Designing a nanobody against a Caballeronia DUF1488 protein

An arginine on a short strand, just past a proline-rich loop, was the most distinctive residue of the site considered here. The site also took in a helical surface of mixed hydrophobic and charged residues. The target was a DUF1488 family protein from an unclassified Caballeronia, and the binder was a nanobody of 113 residues. All structures and changes in binding came from computer prediction, with nothing measured at the bench.

Target sequence: MELPINQPPLRLTKRGVEFSVMRNNQSIACVMKIEALQQFFWLEPSAADQRILRCFLDGRARIFAVAERKTPICSDNSILLTAKDFRRH

Starting nanobody: EVQLVESGGGVVQPGGSLRLSCVASRILSDMSPLAWYRQTPGNQRDWLATIVGDYPPMYADSVKGRFTVSRDNAKNTVYLQMNSLRPEDTALYYCRDDLNDYWGQGTLVTVSS

Residues are numbered sequentially along each chain, not by an antibody scheme. Mutations always refer to the nanobody. Each mutant was made from, and compared with, the best design so far, called the incumbent. The first incumbent was the starting nanobody, which could not be placed reliably on the target.

1. L34M in CDR1 and L99Q in CDR3 gave a mutant that was predicted to bind far better. The nanobody now had a defined position, with its Gln99 lying against target Arg11 and Leu12 and hydrogen bonding to the Leu12 backbone. An amide can pair with the exposed backbone of a strand, which a leucine side chain cannot do. Met34 made no consistent contact with the target, but an indirect contribution remained possible, so the credit could not be divided. Both mutations were carried forward.

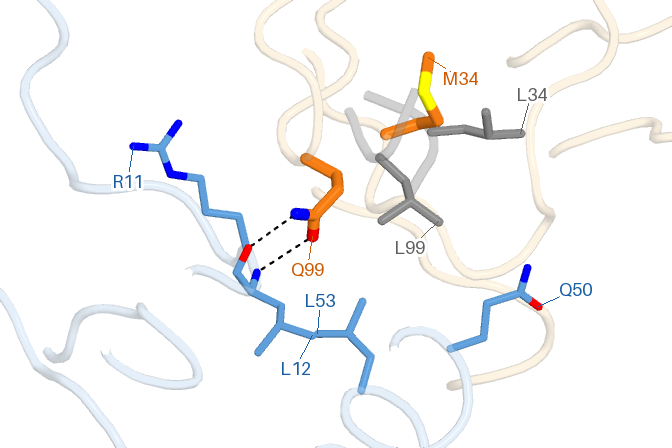
L99Q and L34M are shown with target Arg11, Leu12, Gln50 and Leu53, with old side chains in gray, new ones in orange and target residues in blue. These views use one predicted model apiece and draw its polar contacts as dashes; the description keeps to bonds found in a majority of the models.

2. With Y55L in CDR2 and D98R in CDR3, computed binding went down sharply. The nanobody's Tyr55 had rested on Arg54, Leu57 and Asp58 of the target helix, hydrogen bonding to Asp58 and the Arg54 backbone, while its Asp98 had sat against target Pro9. The mutant had no dependable binding arrangement. Leucine could not supply those hydrogen bonds, and arginine reversed a charge near the target's Arg11 strand, so either might have been responsible.

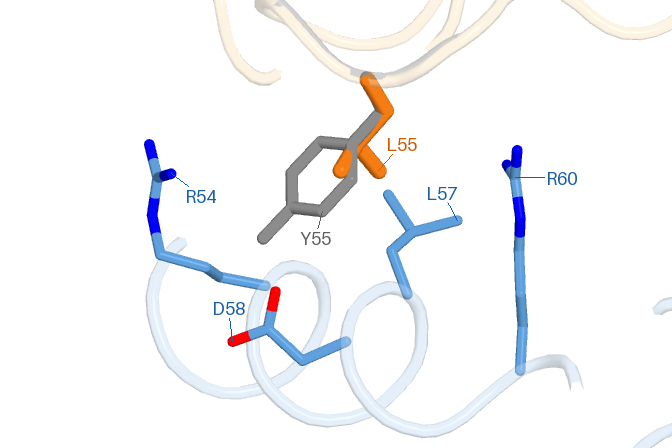
Y55L is laid onto the earlier design's pose, beside target Arg54, Leu57, Asp58 and Arg60.

3. Q99W, alone in CDR3, was predicted to be highly damaging. Glutamine had fitted against target Arg11 and Leu12, whereas with tryptophan the model could not settle on a complex. The rigid indole was probably a poor substitute for a slender amide reaching the Leu12 backbone. Leucine in the starting design had also lacked that amide.

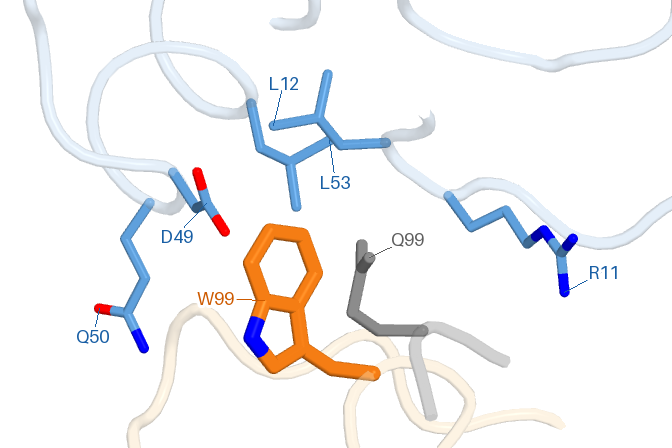
Q99W is shown with target Arg11, Leu12, Asp49, Gln50 and Leu53.

4. The mutant carrying P56V in CDR2 and R96G in CDR3 underperformed badly in silico. The backbone of nanobody Pro56 had hydrogen bonded to target Arg60, and nanobody Arg96 had stood close to the like charge of target Arg11. Although glycine removed that possible repulsion, no credible complex emerged. Losing a proline and gaining a glycine can both loosen a loop, which may have outweighed any electrostatic relief.

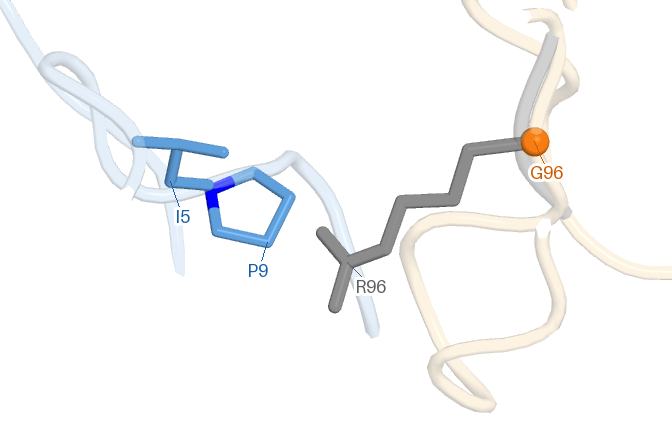
R96G is superimposed on the earlier design's pose, near target Ile5 and Pro9.

5. Y55H in CDR2 was predicted to bind much worse. Histidine kept the contact with target Leu57 but lost those with Arg54 and Asp58, including the hydrogen bonds. A new contact between nanobody Pro33 and target Leu53 did not compensate. This single mutation showed that a polar aromatic ring was not enough, and suggested that the reach of tyrosine and its hydroxyl mattered.

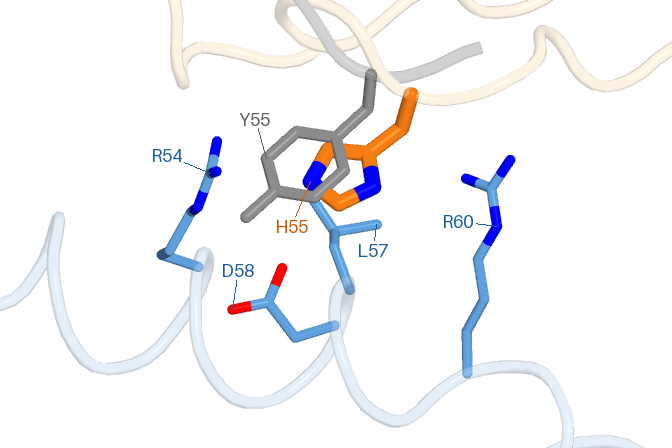
Y55H is shown against target Arg54, Leu57, Asp58 and Arg60.

6. M58F in CDR2 was predicted to be advantageous. Methionine had only grazed target Leu10 and Arg60, while phenylalanine nestled against Leu57, Arg60 and Phe64. A flat nonpolar ring suits a patch formed by a leucine, another ring and the long stem of an arginine, and this fuller fit probably explained the gain. Framework Gln44 of the nanobody lost its contact with target Ile5, but the mutant became the incumbent.

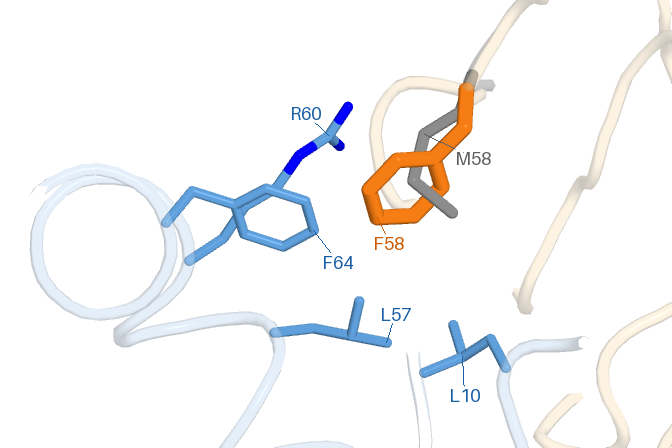
M58F is shown among target Leu10, Leu57, Arg60 and Phe64.

7. Combining S29I in CDR1 with D101Y in CDR3 was predicted to be very harmful. The nanobody's Ser29 had hydrogen bonded to target Gln50, and its Asp101 had been near the similarly charged target Glu2. The mutant could not be docked with any certainty. Isoleucine removed a hydroxyl, and tyrosine replaced a small acid with a large ring. The two effects could not be separated, but lifting the apparent repulsion did not rescue the pair.

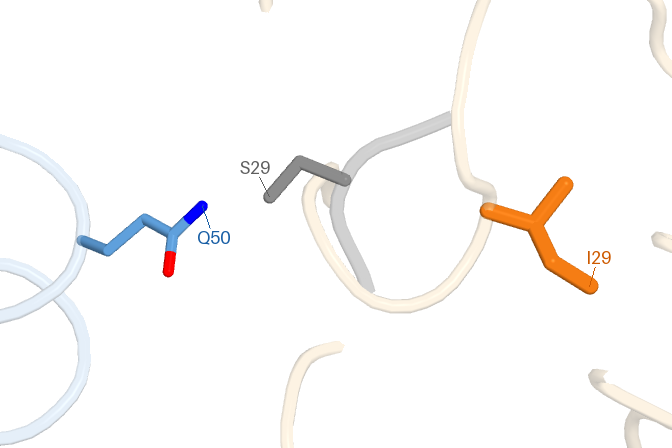
S29I is overlaid on the earlier design's pose, next to target Gln50.

8. M31F in CDR1, together with the CDR2 reversion F58M, sent computed binding steeply down. Nanobody Met31 had stretched across target Gln50, Leu53 and Arg54, but phenylalanine met only Gln50, and the hydrogen bond from nanobody Ser29 to Gln50 disappeared. The restored Met58 gave up target Leu57, Arg60 and Phe64 and merely brushed Leu10. Undoing the earlier gain presumably cost something, and a stiff ring at position 31 may also have followed the helix less well than flexible methionine.

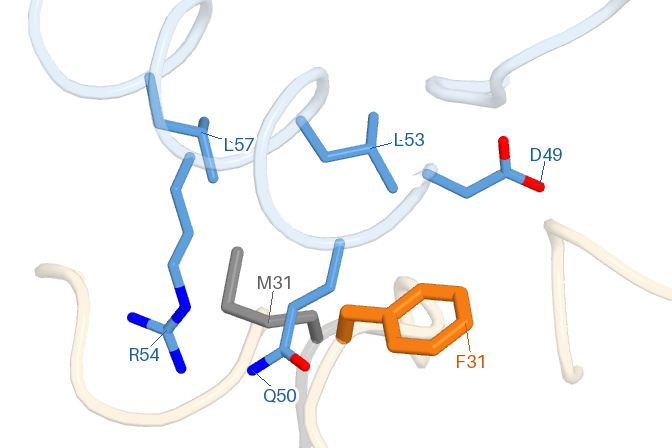
M31F is shown with target Asp49, Gln50, Leu53, Arg54 and Leu57.

9. P33G in CDR1 and Y55F in CDR2 were together predicted to bind far worse. Nanobody Pro33 had leaned on target Leu10, and Tyr55 had lain along the helix with a hydrogen bond to target Asp58. The model found no convincing placement for the mutant. Glycine left no side chain to cover Leu10, and phenylalanine lacked the hydroxyl for Asp58. The result fitted a role for that hydroxyl without isolating it.

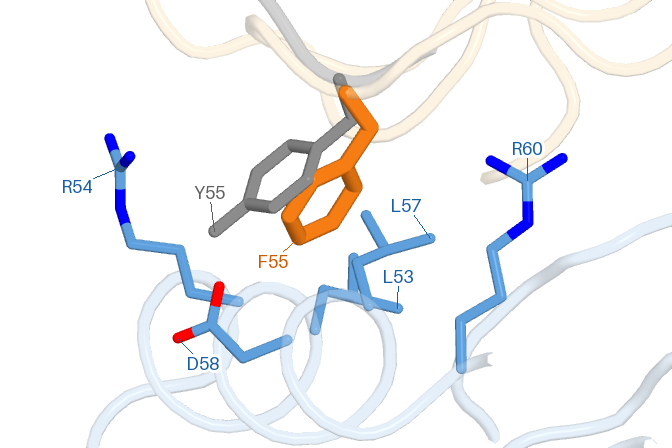
Y55F is placed on the earlier design's pose, with target Leu53, Arg54, Leu57, Asp58 and Arg60.

10. The mutant with P33I in CDR1 and D101E in CDR3 outperformed the incumbent in silico. Proline had touched only target Leu10, whereas isoleucine spanned Leu10 and Leu53, joining the loop and helix surfaces. Aspartate had sat near target Glu2, whereas the longer glutamate lay against Arg11 and formed a salt bridge with it. Elsewhere, nanobody Val52 gained target Leu53, and Gln99 exchanged its packing against Arg11 for a hydrogen bond from its own backbone. Nanobody Ser29 lost its bond to target Gln50, and Arg45 its contact with target Leu3. Either mutation could have driven the gain, and both entered the incumbent.

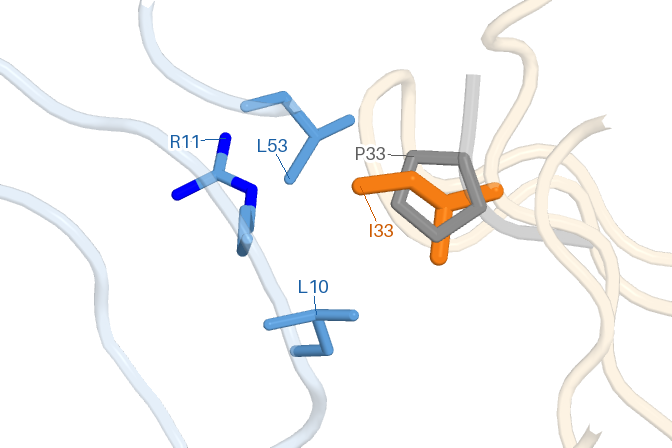
P33I is shown with target Leu10, Arg11 and Leu53.

11. The adjacent CDR2 mutations P57W and F58Y were predicted to be severely damaging. Nanobody Pro57 had scarcely reached target Arg60, while tryptophan engaged Leu10, Phe56, Leu57, Arg60 and Phe64. Tyr58, however, retained only Phe64 of the patch that phenylalanine had covered, and the whole nanobody shifted. Its Trp47, Val52 and Tyr55 gained contacts with target Pro9, Leu10 and Arg60, respectively. Meanwhile, framework Gln44 left target Pro4, and Arg45 and Asp46 lost their hydrogen bonds to target Asn6. The added bulk seemed to have won local contact at the expense of the framework's hold on the loop.

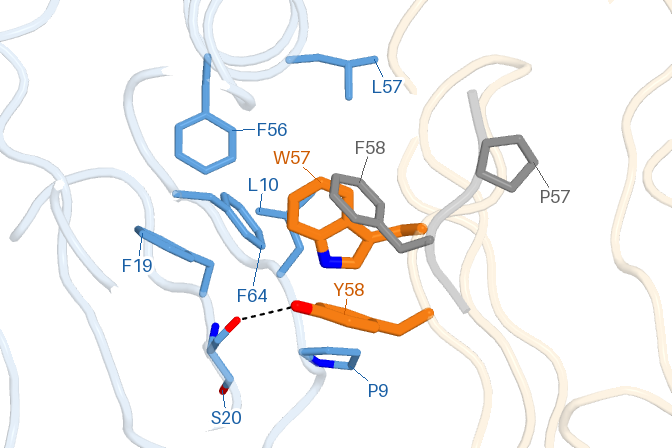
P57W and F58Y are shown with target Pro9, Leu10, Phe19, Ser20, Phe56, Leu57 and Phe64.

12. Computed binding went far down for I33L in CDR1 with D98S in CDR3. The nanobody's Ile33 had bridged target Leu10 and Leu53, and its Asp98 had adjoined target Pro9. The mutant's position on the target was left unresolved. Leucine branches differently from isoleucine, and serine lacks aspartate's charge, but the contacts did not reveal why such modest changes cost so much.

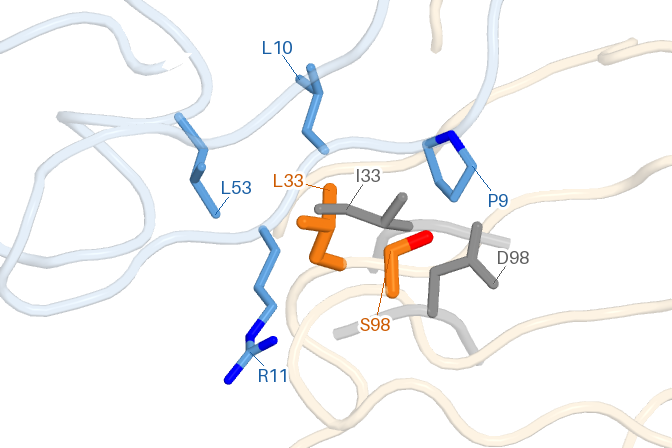
I33L and D98S are shown with target Pro9, Leu10, Arg11 and Leu53.

13. S29N in CDR1 was predicted to bind worse. Serine by now made only a glancing contact with target Gln50, and asparagine found no lasting partner. Nanobody Val52 lost target Leu53, while Gln44 regained target Ile5. The larger side chain may have nudged the fit, though so faint a local contact did not fully explain the decline.

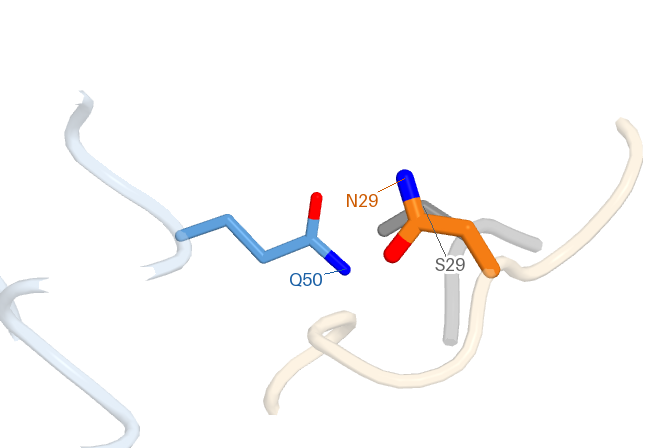
S29N is shown beside target Gln50.

14. D98L and E101L, both in CDR3, made a mutant that greatly underperformed the incumbent in silico. Nanobody Asp98 had contacted target Pro9, and Glu101 had paired with target Arg11. With leucines in both places, no trustworthy complex was obtained. Removing both acids ruled out the salt bridge and probably left CDR3 poorly matched to this positively charged part of the target.

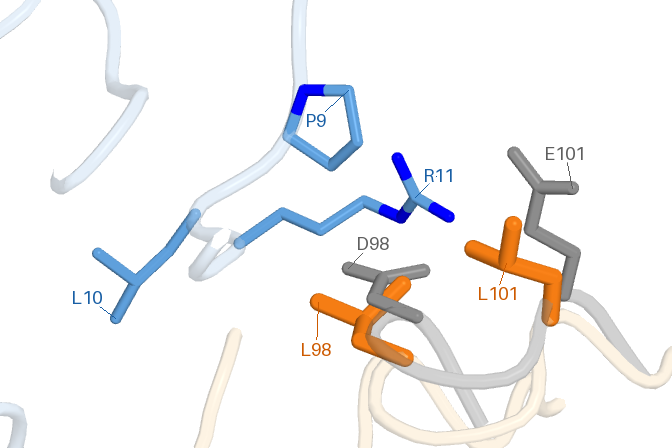
D98L and E101L are laid over the earlier design's pose, near target Pro9, Leu10 and Arg11.

15. E101H in CDR3 was predicted to be strongly harmful. Histidine still lay against target Arg11, but the salt bridge was gone. The framework also loosened, as nanobody Gln44 lost target Pro4, Asp46 no longer nestled against target Asn6, and Trp47 lost its backbone hydrogen bond to Asn6. Touching Arg11 was therefore insufficient. Negative charge probably mattered here, since aspartate had also supported a complex, while the tyrosine and leucine mutants, each with a second mutation, had not.

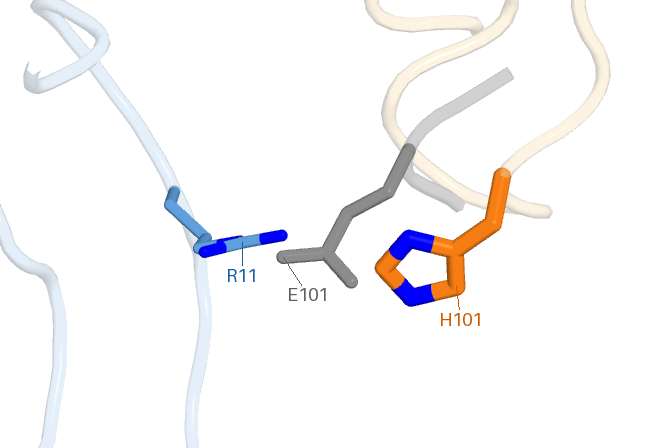
E101H is shown next to target Arg11.

16. R96K and D98I in CDR3 were predicted to bind much worse than the incumbent. Nanobody Arg96 had just skimmed target Ile5 and Pro9, and Asp98 had rested on Pro9. The mutant had no well-defined binding mode. Lysine preserved the positive charge, making the loss of aspartate the more suspicious change. Every replacement of Asp98 had fared badly, but always alongside another mutation, so its importance remained an inference.

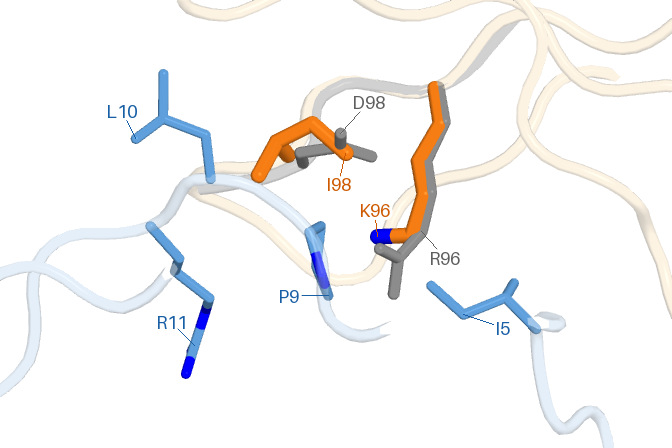
D98I and R96K are mapped onto the earlier design's pose, with target Ile5, Pro9, Leu10 and Arg11.

The best design overall was mutant 10, which carried P33I, L34M, M58F, L99Q and D101E. It had a confidently modelled interface and was predicted to bind far better than the starting nanobody.

Final nanobody: EVQLVESGGGVVQPGGSLRLSCVASRILSDMSIMAWYRQTPGNQRDWLATIVGDYPPFYADSVKGRFTVSRDNAKNTVYLQMNSLRPEDTALYYCRDDQNEYWGQGTLVTVSS

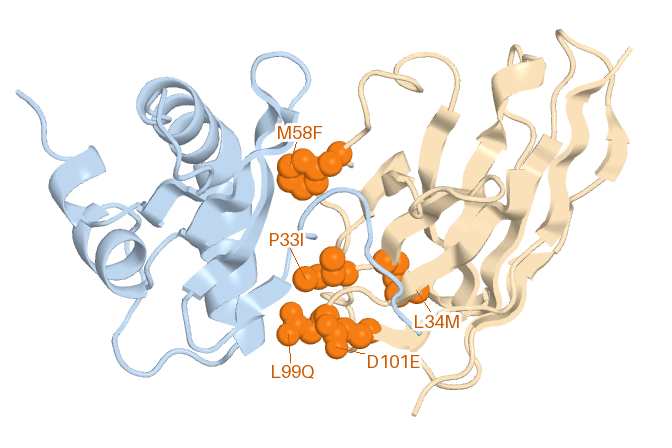
The whole final complex is shown with the target in pale blue, the nanobody in pale orange and the side chains that differ from the start as orange spheres.

On the target's strand, the predictions favored an acid at nanobody position 101, with glutamate reaching target Arg11, and glutamine at 99 to hydrogen bond with the Leu12 backbone. On the helical surface, they favored nanobody Tyr55 bonding to target Asp58, and Phe58 covering target Leu57, Arg60 and Phe64. Single mutations supported each of these choices. The favored design also set its nonpolar Met31, Ile33 and Val52 around target Leu53, the backbone of Pro56 against target Arg60, and Asp98 against target Pro9. Its framework held the target's loop, with Arg45, Asp46 and Trp47 hydrogen bonding to Asn6, and Tyr37 and Trp103 resting on Ile5.

The predictions argued against tryptophan at nanobody position 99, histidine at 55 or 101, and asparagine in place of the small Ser29. Less directly, they discouraged removing Asp98, trading Met31 for a ring, or crowding positions 57 and 58. Overall, they favored acidic and polar side chains facing the strand, well-fitted nonpolar ones and a tyrosine facing the helix, and an undisturbed framework grip on the loop.